# An antibody against a viral metagenome peptidase

The only tryptophan in the target, a peptidase from a viral metagenome, sits in a helix among hydrophobic side chains and glutamates. That neighborhood is the site for an antibody Fv. Every structure and binding effect here is computed, and none is measured.

Target: MLLKPGIDFSRLSQDCRRSLPTVAAVYAEYGLQFVITSMNDRDHGAGSLHYSNDAYDVGLARRSALLPGFFDDHADNRIEWSLIEFEIYERIKKKIGPGFDVVRESDHIHIEFDPK

Starting Fv: VH: QVQLQQSDAELVKPGASVKISCKASGYISRLNIFHWVKQKPEQGLEWIGYILFGVGSAKYNEKFKGKATLTADKSSSTAYMQLNSLTSEDSAVYFCKMESGQYWGQGTTLTVSS VL: DIVMTQSQKFMSTSLGNRVSVTCKASQNVYDFLAWFQQKPGQSPKTLIYSASKRYSGVPDRFTGSGSGTDFTLTINNVQSEDLAEYFCQQYSNLPFTFGGGTKLEIK

Folding the sequences together gives this model.
């Protein structure tokens, strides 16, 4: 797991923090490390969840760092990155458990804890 | 460069199963995805599903669940599609493709005839 | 399922002309759209991915445009080898779906 500069990981809620191993495990199936690119530092339309630190954004797979022992496929135009990103999104949704919303956006995956 | 070579045309009876192969020559990344596409002469193209080569994860068009099974063999750089319980509606040309369709196999004609 | 509609099944043109093949999605597919060419008796070939990006080796007279729901493949300076059927495909959501195709005839 990597963090974009300026992100304070310690502010993330306990429920959201418990989801991070699931995200890490999914990315690792693809030989990738996930990057947290945002938490509550931007307008995501759900202002109350931002103030509780119950959301975080994960960078797209095409921009993720490789795990040791994998070669850099990011420059290889043979990889269908939108499909890999879709696979990662779907696996996170399936494995993350109830109470989480997982939203695929054009430049990141948004993850929030919003139990119904 | 990658070339995709599919197995030969099949003539089979209703109720049978077939397994179509798609062998890649050249380097294949574990992140590469193989798609399967059905084409009937008058009905255009239908996406059957894909398999993520290194992971072995498959996704299917719901229309083809139970009909098609996708597998991959990393040691031979080969993707497979098995079609079960064949009927005349399964008669078509089947293509494998890779890299958003930059590489297509030559097609495998399946004829299901009584 | 996302329905991809190519409203013209047949188009006819002359050498050197410009033609435009259209494709409409039933919902937003962003730029997750590809264009394919299939010449008679051959496998399909990808021309365009991400709505507007050409694959290597595709002549620059092929251009893709549009986003969201409305997409266009434009063929400038039509050549005799452009006799083919053209398909769009969305890959935004499962199941991935193709347009019905547009057959280009050259007089």
């Amino acid at each position: 797991m990597l963090l974009k500069p300026g992100i304070d990981f310690s502010r993330l809620s306990q429920d959201c923090r418990r989801s991070l191993p699931t995200v890490a495990a999914v990315y690792a199936e693809y030989g990738l490390q996930f990057v947290i690119t945002s938490m509550n530092d931007r307008d995501h339309g759900a202002g109350s969840l931002h103030y509780s630190n119950d959301a975080y954004d994960v960078g797209l797979a095409r921009r993720s760092a490789l795990l040791p022992g994998f070669f850099d496929d990011h420059a290889d135009n043979r990889i269908e990155w939108s499909l890999i990103e879709f696979e990662i999104y779907e696996r996170i949704k399936k494995k993350i458990g109830p109470g989480f919303d997982v939203v695929r956006e054009s430049d990141h995956i948004h993850i929030e804890f919003d139990p119904k | 460069q990658v070339q995709l070579q599919q197995s030969d045309a099949e003539l089979v009876k209703p109720g049978a199963s077939v397994k179509i192969s798609c062998k890649a020559s050249g380097y294949i990344s574990r992140l590469n995805i193989f798609h399967w596409v059905k084409q009937k002469p008058e009905q255009g193209l239908e996406w059957i599903g894909y398999i993520l080569f290194g992971v072995g994860s498959a996704k299917y068009n719901e229309k083809f669940k139970g009909k098609a099974t996708l597998t991959a063999d990393k040691s031979s750089s080969t993707a497979y599609m098995q079609l079960n319980s064949l009927t005349s509606e399964d008669s078509a040309v089947y293509f494998c493709k890779m890299e958003s369709g930059q590489y297509w196999g030559q097609g495998t004609t399946l004829t299901v005839s009584s | 399922d996302i329905v991809m509609t190519q409203s013209q099944k047949f188009m006819s043109t002359s050498l050197g002309n410009r033609v435009s093949v259209t494709c409409k999605a039933s919902q937003n597919v962003y730029d997750f759209l590809a264009w394919f060419q299939q010449k008679p008796g051959q496998s399909p070939k990808t021309l365009i991915y991400s709505a507007s990006k050409r694959y290597s080796g595709v002549p620059d007279r092929f251009t893709g445009s549009g986003s969201g729901t409305d997409f266009t493949l434009t063929i400038n300076n039509v050549q005799s080898e452009d006799l083919a059927e053209y398909f769009c495909q969305q890959y935004s959501n499962l199941p991935f779906t193709f347009g019905g195709g547009t057959k280009l005839e050259i007089k």

Numbering is sequential along each chain. Antibody residues are marked heavy or light, and unmarked residues belong to the target. Each step mutates the template, the best design so far.

## The heavy loops and the helical face

The first step makes heavy S to G at position 29 and heavy L to I at position 31. The serine grazes F71 and D73, while the leucine rests against Y30, W81 and I84. Computationally, the variant binds comparably to the template, which stays. In a shifted pose, the glycine has no steady partner and the isoleucine meets F71 and I84, apparently trading one hydrophobic contact for another.

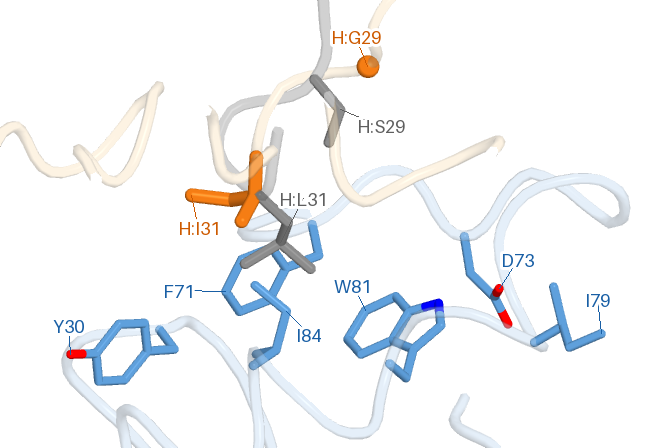
Heavy L31I and S29G near Y30, F71, W81 and I84, with old side chains gray, new ones orange and target residues blue. Here and below, any dashes link polar atoms that lie close in one sampled model; the description keeps to bonds found in a majority of the models.

Next come heavy S to A at position 57 and light F to Y at position 32. The serine hydrogen-bonds to E87 and R91, and the phenylalanine lies against S82 and R104. The predicted effect on binding is a probable impairment. No reliable pose emerges, so blaming the lost serine hydroxyl is only a guess.

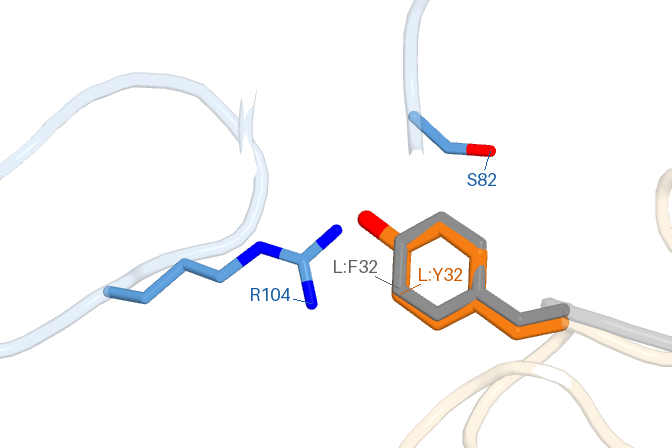
Light F32Y, laid onto the earlier pose, beside S82 and R104.

The binder is then changed by heavy H to K at position 35, which skims L83, and heavy L to F at position 52, which contacts Y30. No net effect on binding is predicted. The ring reaches Y30, I84 and E87 and the lysine finds no steady partner, so the broader contact brings no evident gain.

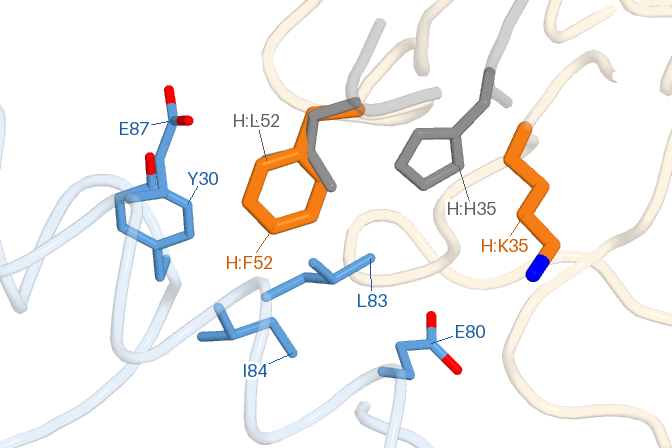
Heavy L52F and H35K with Y30, L83, I84 and E87.

Heavy I to F at position 33 comes with light Y to F at position 91. The isoleucine sits on L83, and the tyrosine just brushes S82. This pair is predicted to be probably tighter, and it becomes the template. Heavy F33 spans L83, I84 and E87, while the backbone of light F91 hydrogen-bonds to R104. Fuller coverage of the hydrophobic helix face may help, though the two mutations share the credit.

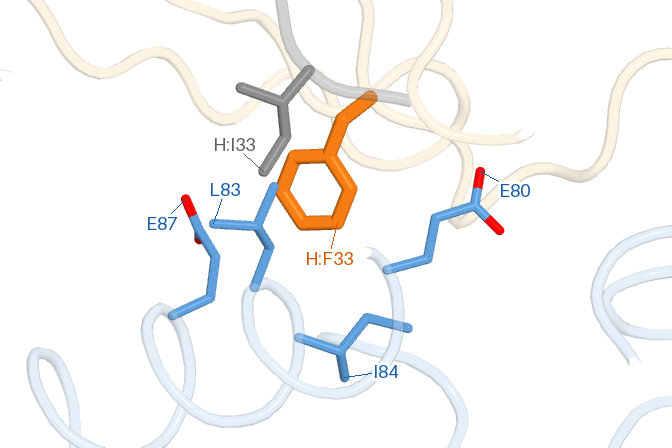
Heavy I33F with E80, L83, I84 and E87.

## Heavy CDR3 and the acidic stretch

The following step makes heavy S to Y at position 29 and heavy E to R at position 99. The serine now grazes G69 and F70, and the glutamate lies against I79, E80 and L83. For this variant, the predicted strength of binding grows, and both mutations carry forward. The pose shifts, heavy Y29 settles on L67 and F70, and heavy R99 forms a salt bridge with D72. Removing an acid beside E80 and adding aromatic contact are both plausible causes.

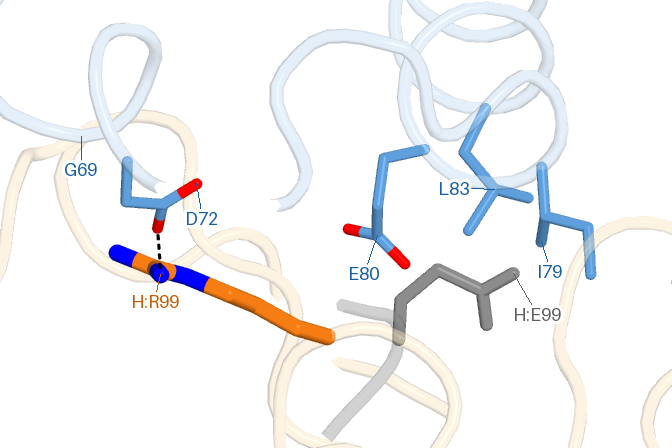
Heavy E99R among D72, I79, E80 and L83.

Now take heavy S to N at position 100, which hydrogen-bonds to E80 through backbone and side chain, and light F to W at position 91, which contacts I79. The computed consequence is weakened binding. Both new residues touch I79 in a shifted pose, and heavy 100 no longer bonds to E80. The bulky indole may be displacing the interface.

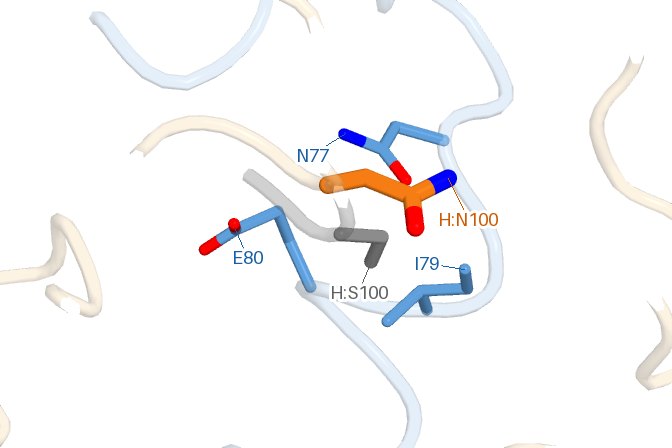
Heavy S100N near N77, I79 and E80.

Four heavy mutations arrive together: Y to S at position 29, F to L at position 33, L to N at position 52 and Q to G at position 102. The tyrosine covers L67 and F70, the phenylalanine L83, I84 and E87, and the leucine Y30 and E87, while the glutamine bonds to H74. Computationally, this binder compares very unfavorably with the template. Heavy S29 only grazes F70, heavy L33 keeps L83 and I84, and heavy G102 loses H74. Heavy N52 bonds to E87 but leaves Y30. The accumulated loss of nonpolar contact is a likely cause.

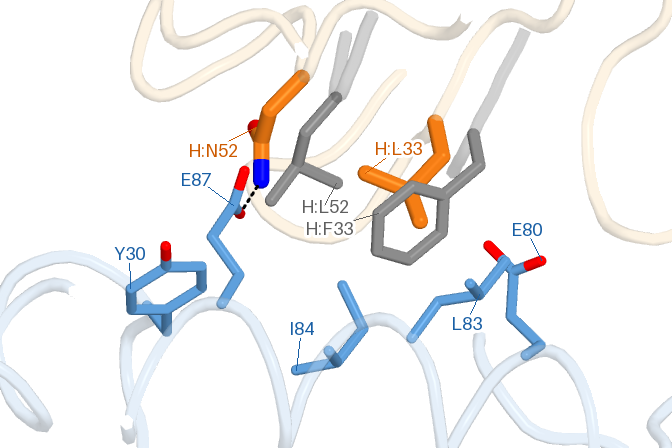
Heavy F33L and L52N with Y30, L83, I84 and E87.

Heavy Y to I at position 27, which has no steady partner, accompanies heavy R to Y at position 99, the partner of D72. The prediction on this target is a probable impairment. The isoleucine also stays clear, and the new tyrosine rests on E80 without a salt bridge. This suggests that the acidic surroundings prefer a positive charge at heavy 99.

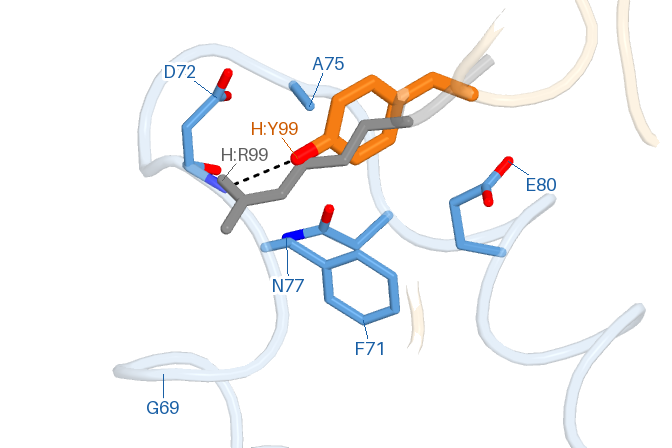
Heavy R99Y near D72, N77 and E80.

## The helix and the light-chain rim

The binder is next changed by heavy F to Y at position 33, heavy L to N at position 52, heavy S to T at position 57 and light S to R at position 50. The phenylalanine covers L83, I84 and E87, and the leucine Y30 and E87. The heavy serine bonds to E87, the light serine to the R78 backbone. What follows in the model is a large impairment. All three new heavy residues hydrogen-bond to E87, but the pose shifts and heavy Y29 leaves L67 and F70. Light R50 bonds to S82 and the S106 backbone while approaching the like-charged R62. The polar bonds seem not to repay the repulsion and lost hydrophobic contact.

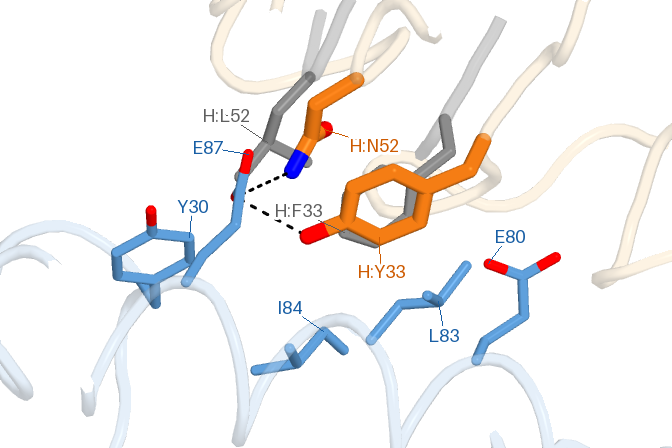
Heavy F33Y and L52N with Y30, E80, I84 and E87.

Consider light Y to W at position 55, lying against H74, and light F to Y at position 96, lying against L83. Predicted binding is probably indistinguishable from the template's. The tryptophan adds D73 and the tyrosine keeps L83, but hydrogen bonds to H74 from heavy Q102 and light S56 disappear, perhaps cancelling any gain.

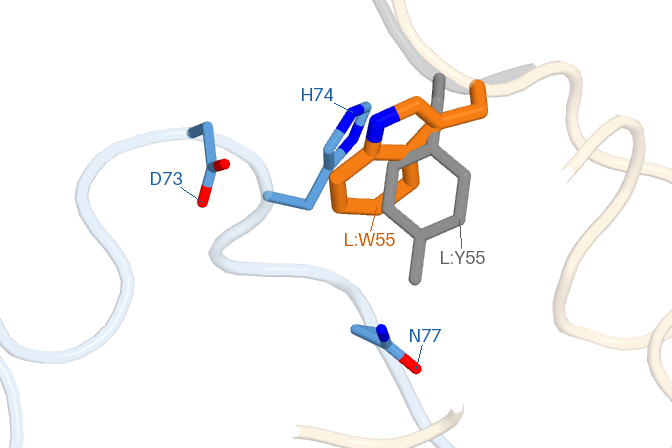
Light Y55W beside D73, H74 and N77.

Light A to G at position 34 pairs with light Y to L at framework position 49. The alanine skims I79, and the tyrosine contacts H74, D76 and N77, hydrogen-bonding to D76. For this variant, the expected strength of binding persists. The glycine has no steady partner, the leucine meets I79, and light-chain bonds to D76 and R78 are lost. The contacts do not explain why this costs so little.

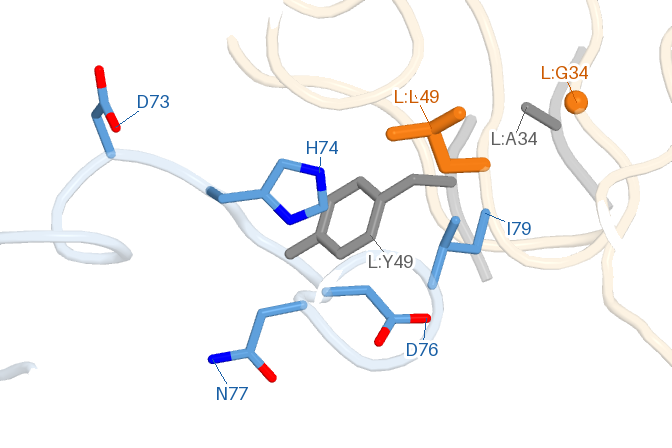
Light Y49L and A34G near H74, D76, N77 and I79.

The next step combines heavy N to D at position 32, heavy S to N at position 100, heavy G to V at position 101 and light F to Y at position 91. Heavy N32 and heavy G101 lack steady partners, the serine bonds to E80, and the phenylalanine touches I79. The predicted consequence is strengthened binding, and this becomes the template. In a shifted pose, heavy D32 bonds to H74, heavy N100 keeps a backbone bond to E80, and heavy V101 stays clear. The restored light Y91 contacts I79 and bonds to D76, while heavy Y29 gains bonds to D73 and the G69 backbone. Better polar pairing along this stretch may explain the gain, but no mutation is isolated.

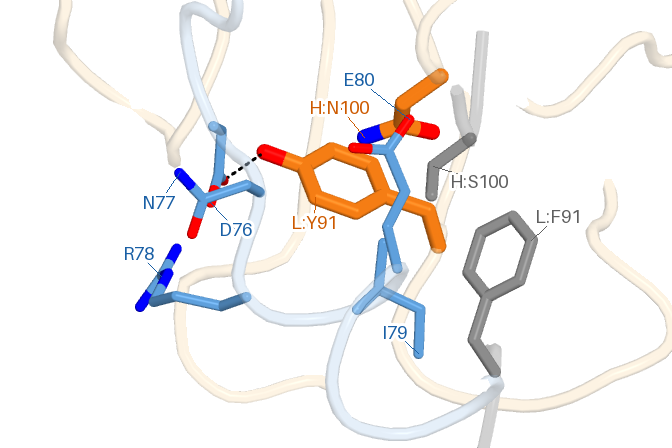
Heavy S100N and light F91Y with D76, I79 and E80.

## Around Y30, I79 and I84

Heavy L to W at position 52, on Y30, comes with light F to M at position 96, now on I79. Computationally, the variant binds far less favorably than the template. The methionine keeps I79 and the indole reaches Y30, I84 and E87, but heavy L31 loses W81, heavy R30 the E29 backbone, and heavy Y50 its bond to E87. The large ring may be crowding its neighbors.

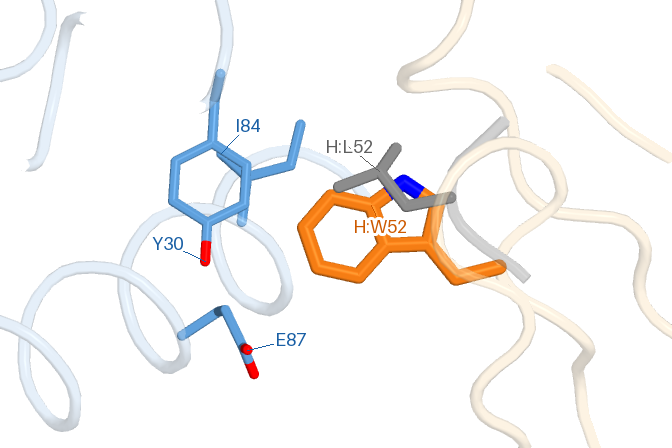
Heavy L52W with Y30, I84 and E87.

Then come heavy F to K at position 33, which covers E80, L83 and I84, and light Y to W at position 91, which bonds to D76 and touches I79. On this target, the model indicates a probable impairment. The Fv adopts a different pose, with the lysine grazing H74 and I79 and the tryptophan on D73 and H74. A charge probably suits the L83 and I84 patch poorly, and this indole again accompanies a displaced interface.

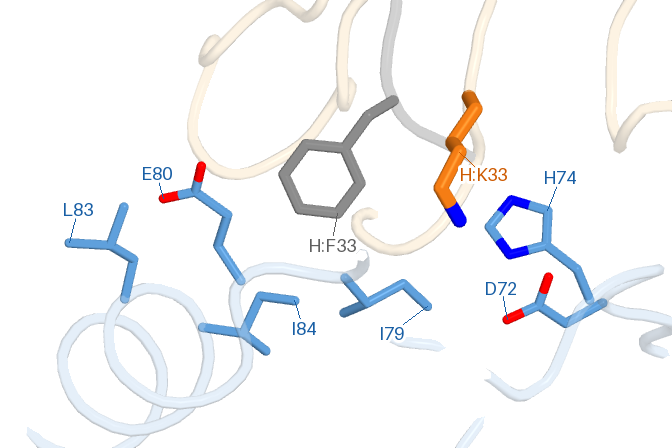
Heavy F33K with H74, I79, L83 and I84.

The binder is changed by heavy N to S at position 100, whose backbone bonds to E80, and light Y to N at position 30, which has no steady partner. The model finds no net effect. The serine only brushes I79 and E80, and light N30 remains clear. The asparagine at heavy 100 therefore seems inessential to the template's earlier gain.

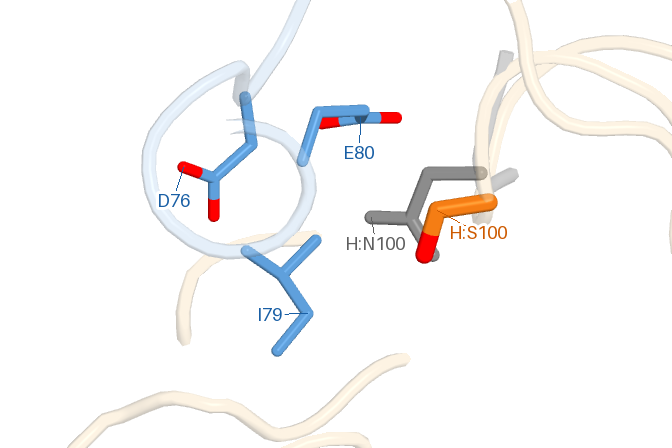
Heavy N100S near D76, I79 and E80.

Take heavy F to L at position 33, on E80, L83 and I84, with light S to K at position 50, bonded to D76 and R78. Computed binding is probably no different from the template's. The leucine retains E80 and I84, and the lysine lies against D76 and the like-charged R78, where attraction and repulsion may balance. Heavy 33 apparently needs hydrophobic character more than a ring.

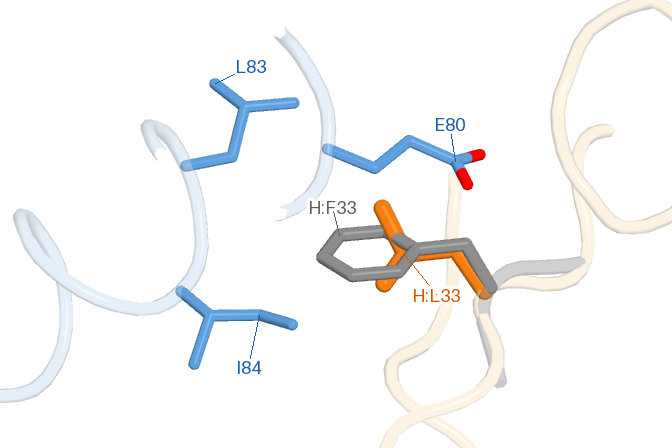
Heavy F33L with E80, L83 and I84.

Another step makes heavy L to W at position 31, heavy L to K at position 52, light D to T at position 31 and light S to D at position 92. Heavy L31 nestles among Y30, L32, L67, F70, W81 and I84, and heavy L52 touches Y30. The aspartate pairs with R78, and the serine grazes I79. For this variant, the predicted strength of binding shrinks sharply. Heavy K52 forms a salt bridge with E87, and light D92 takes over R78 as light T31 lets go. The pose shifts, and heavy W31 keeps Y30, L32 and I84 and reaches F71 and H74, but loses L67, F70 and W81. The salt bridges seem unable to offset a disturbed hydrophobic cluster.

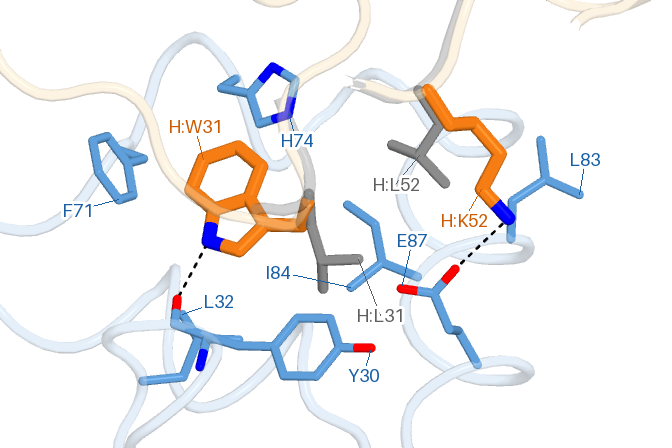
Heavy L31W and L52K, with the old binder laid onto the new pose, near Y30, L32, I84 and E87.

## What the target asks of a binder

The best design is the template from step 12. Its predicted binding is far better than the starting Fv's, with moderate confidence in the modelled interface.

Final Fv: VH: QVQLQQSDAELVKPGASVKISCKASGYIYRLDFFHWVKQKPEQGLEWIGYILFGVGSAKYNEKFKGKATLTADKSSSTAYMQLNSLTSEDSAVYFCKMRNVQYWGQGTTLTVSS VL: DIVMTQSQKFMSTSLGNRVSVTCKASQNVYDFLAWFQQKPGQSPKTLIYSASKRYSGVPDRFTGSGSGTDFTLTINNVQSEDLAEYFCQQYSNLPFTFGGGTKLEIK

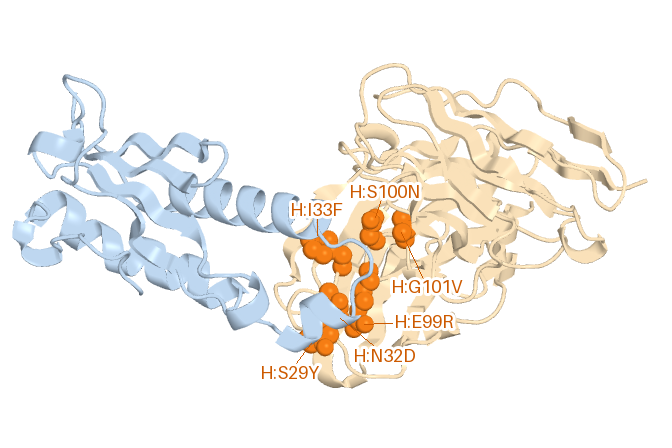
The final complex, with the target pale blue, the binder pale orange and side chains that differ from the start as orange spheres.

The predictions favor a hydrophobic center of moderate bulk: leucine at heavy 31 in the cluster around W81, phenylalanine or leucine at heavy 33 over I84, and leucine or phenylalanine at heavy 52 against Y30.

Around it, they favor tyrosine at heavy 29 for F70 and D73, and arginine at heavy 99 near the acidic stretch, although that side chain ends up against H74. In the final pose, heavy D32 bonds to H74, light Y91 to D76, and heavy Y50 and heavy S57 to E87, while light D31 pairs with R78. Heavy 100 accepts serine or asparagine.

The predictions disfavor designs carrying tryptophan at heavy 31, heavy 52 or light 91, asparagine or lysine at heavy 52, or lysine at heavy 33. These mutations all come in combinations, so individual blame is uncertain, but extra polar bonds repeatedly fail to make up for disturbing the hydrophobic center.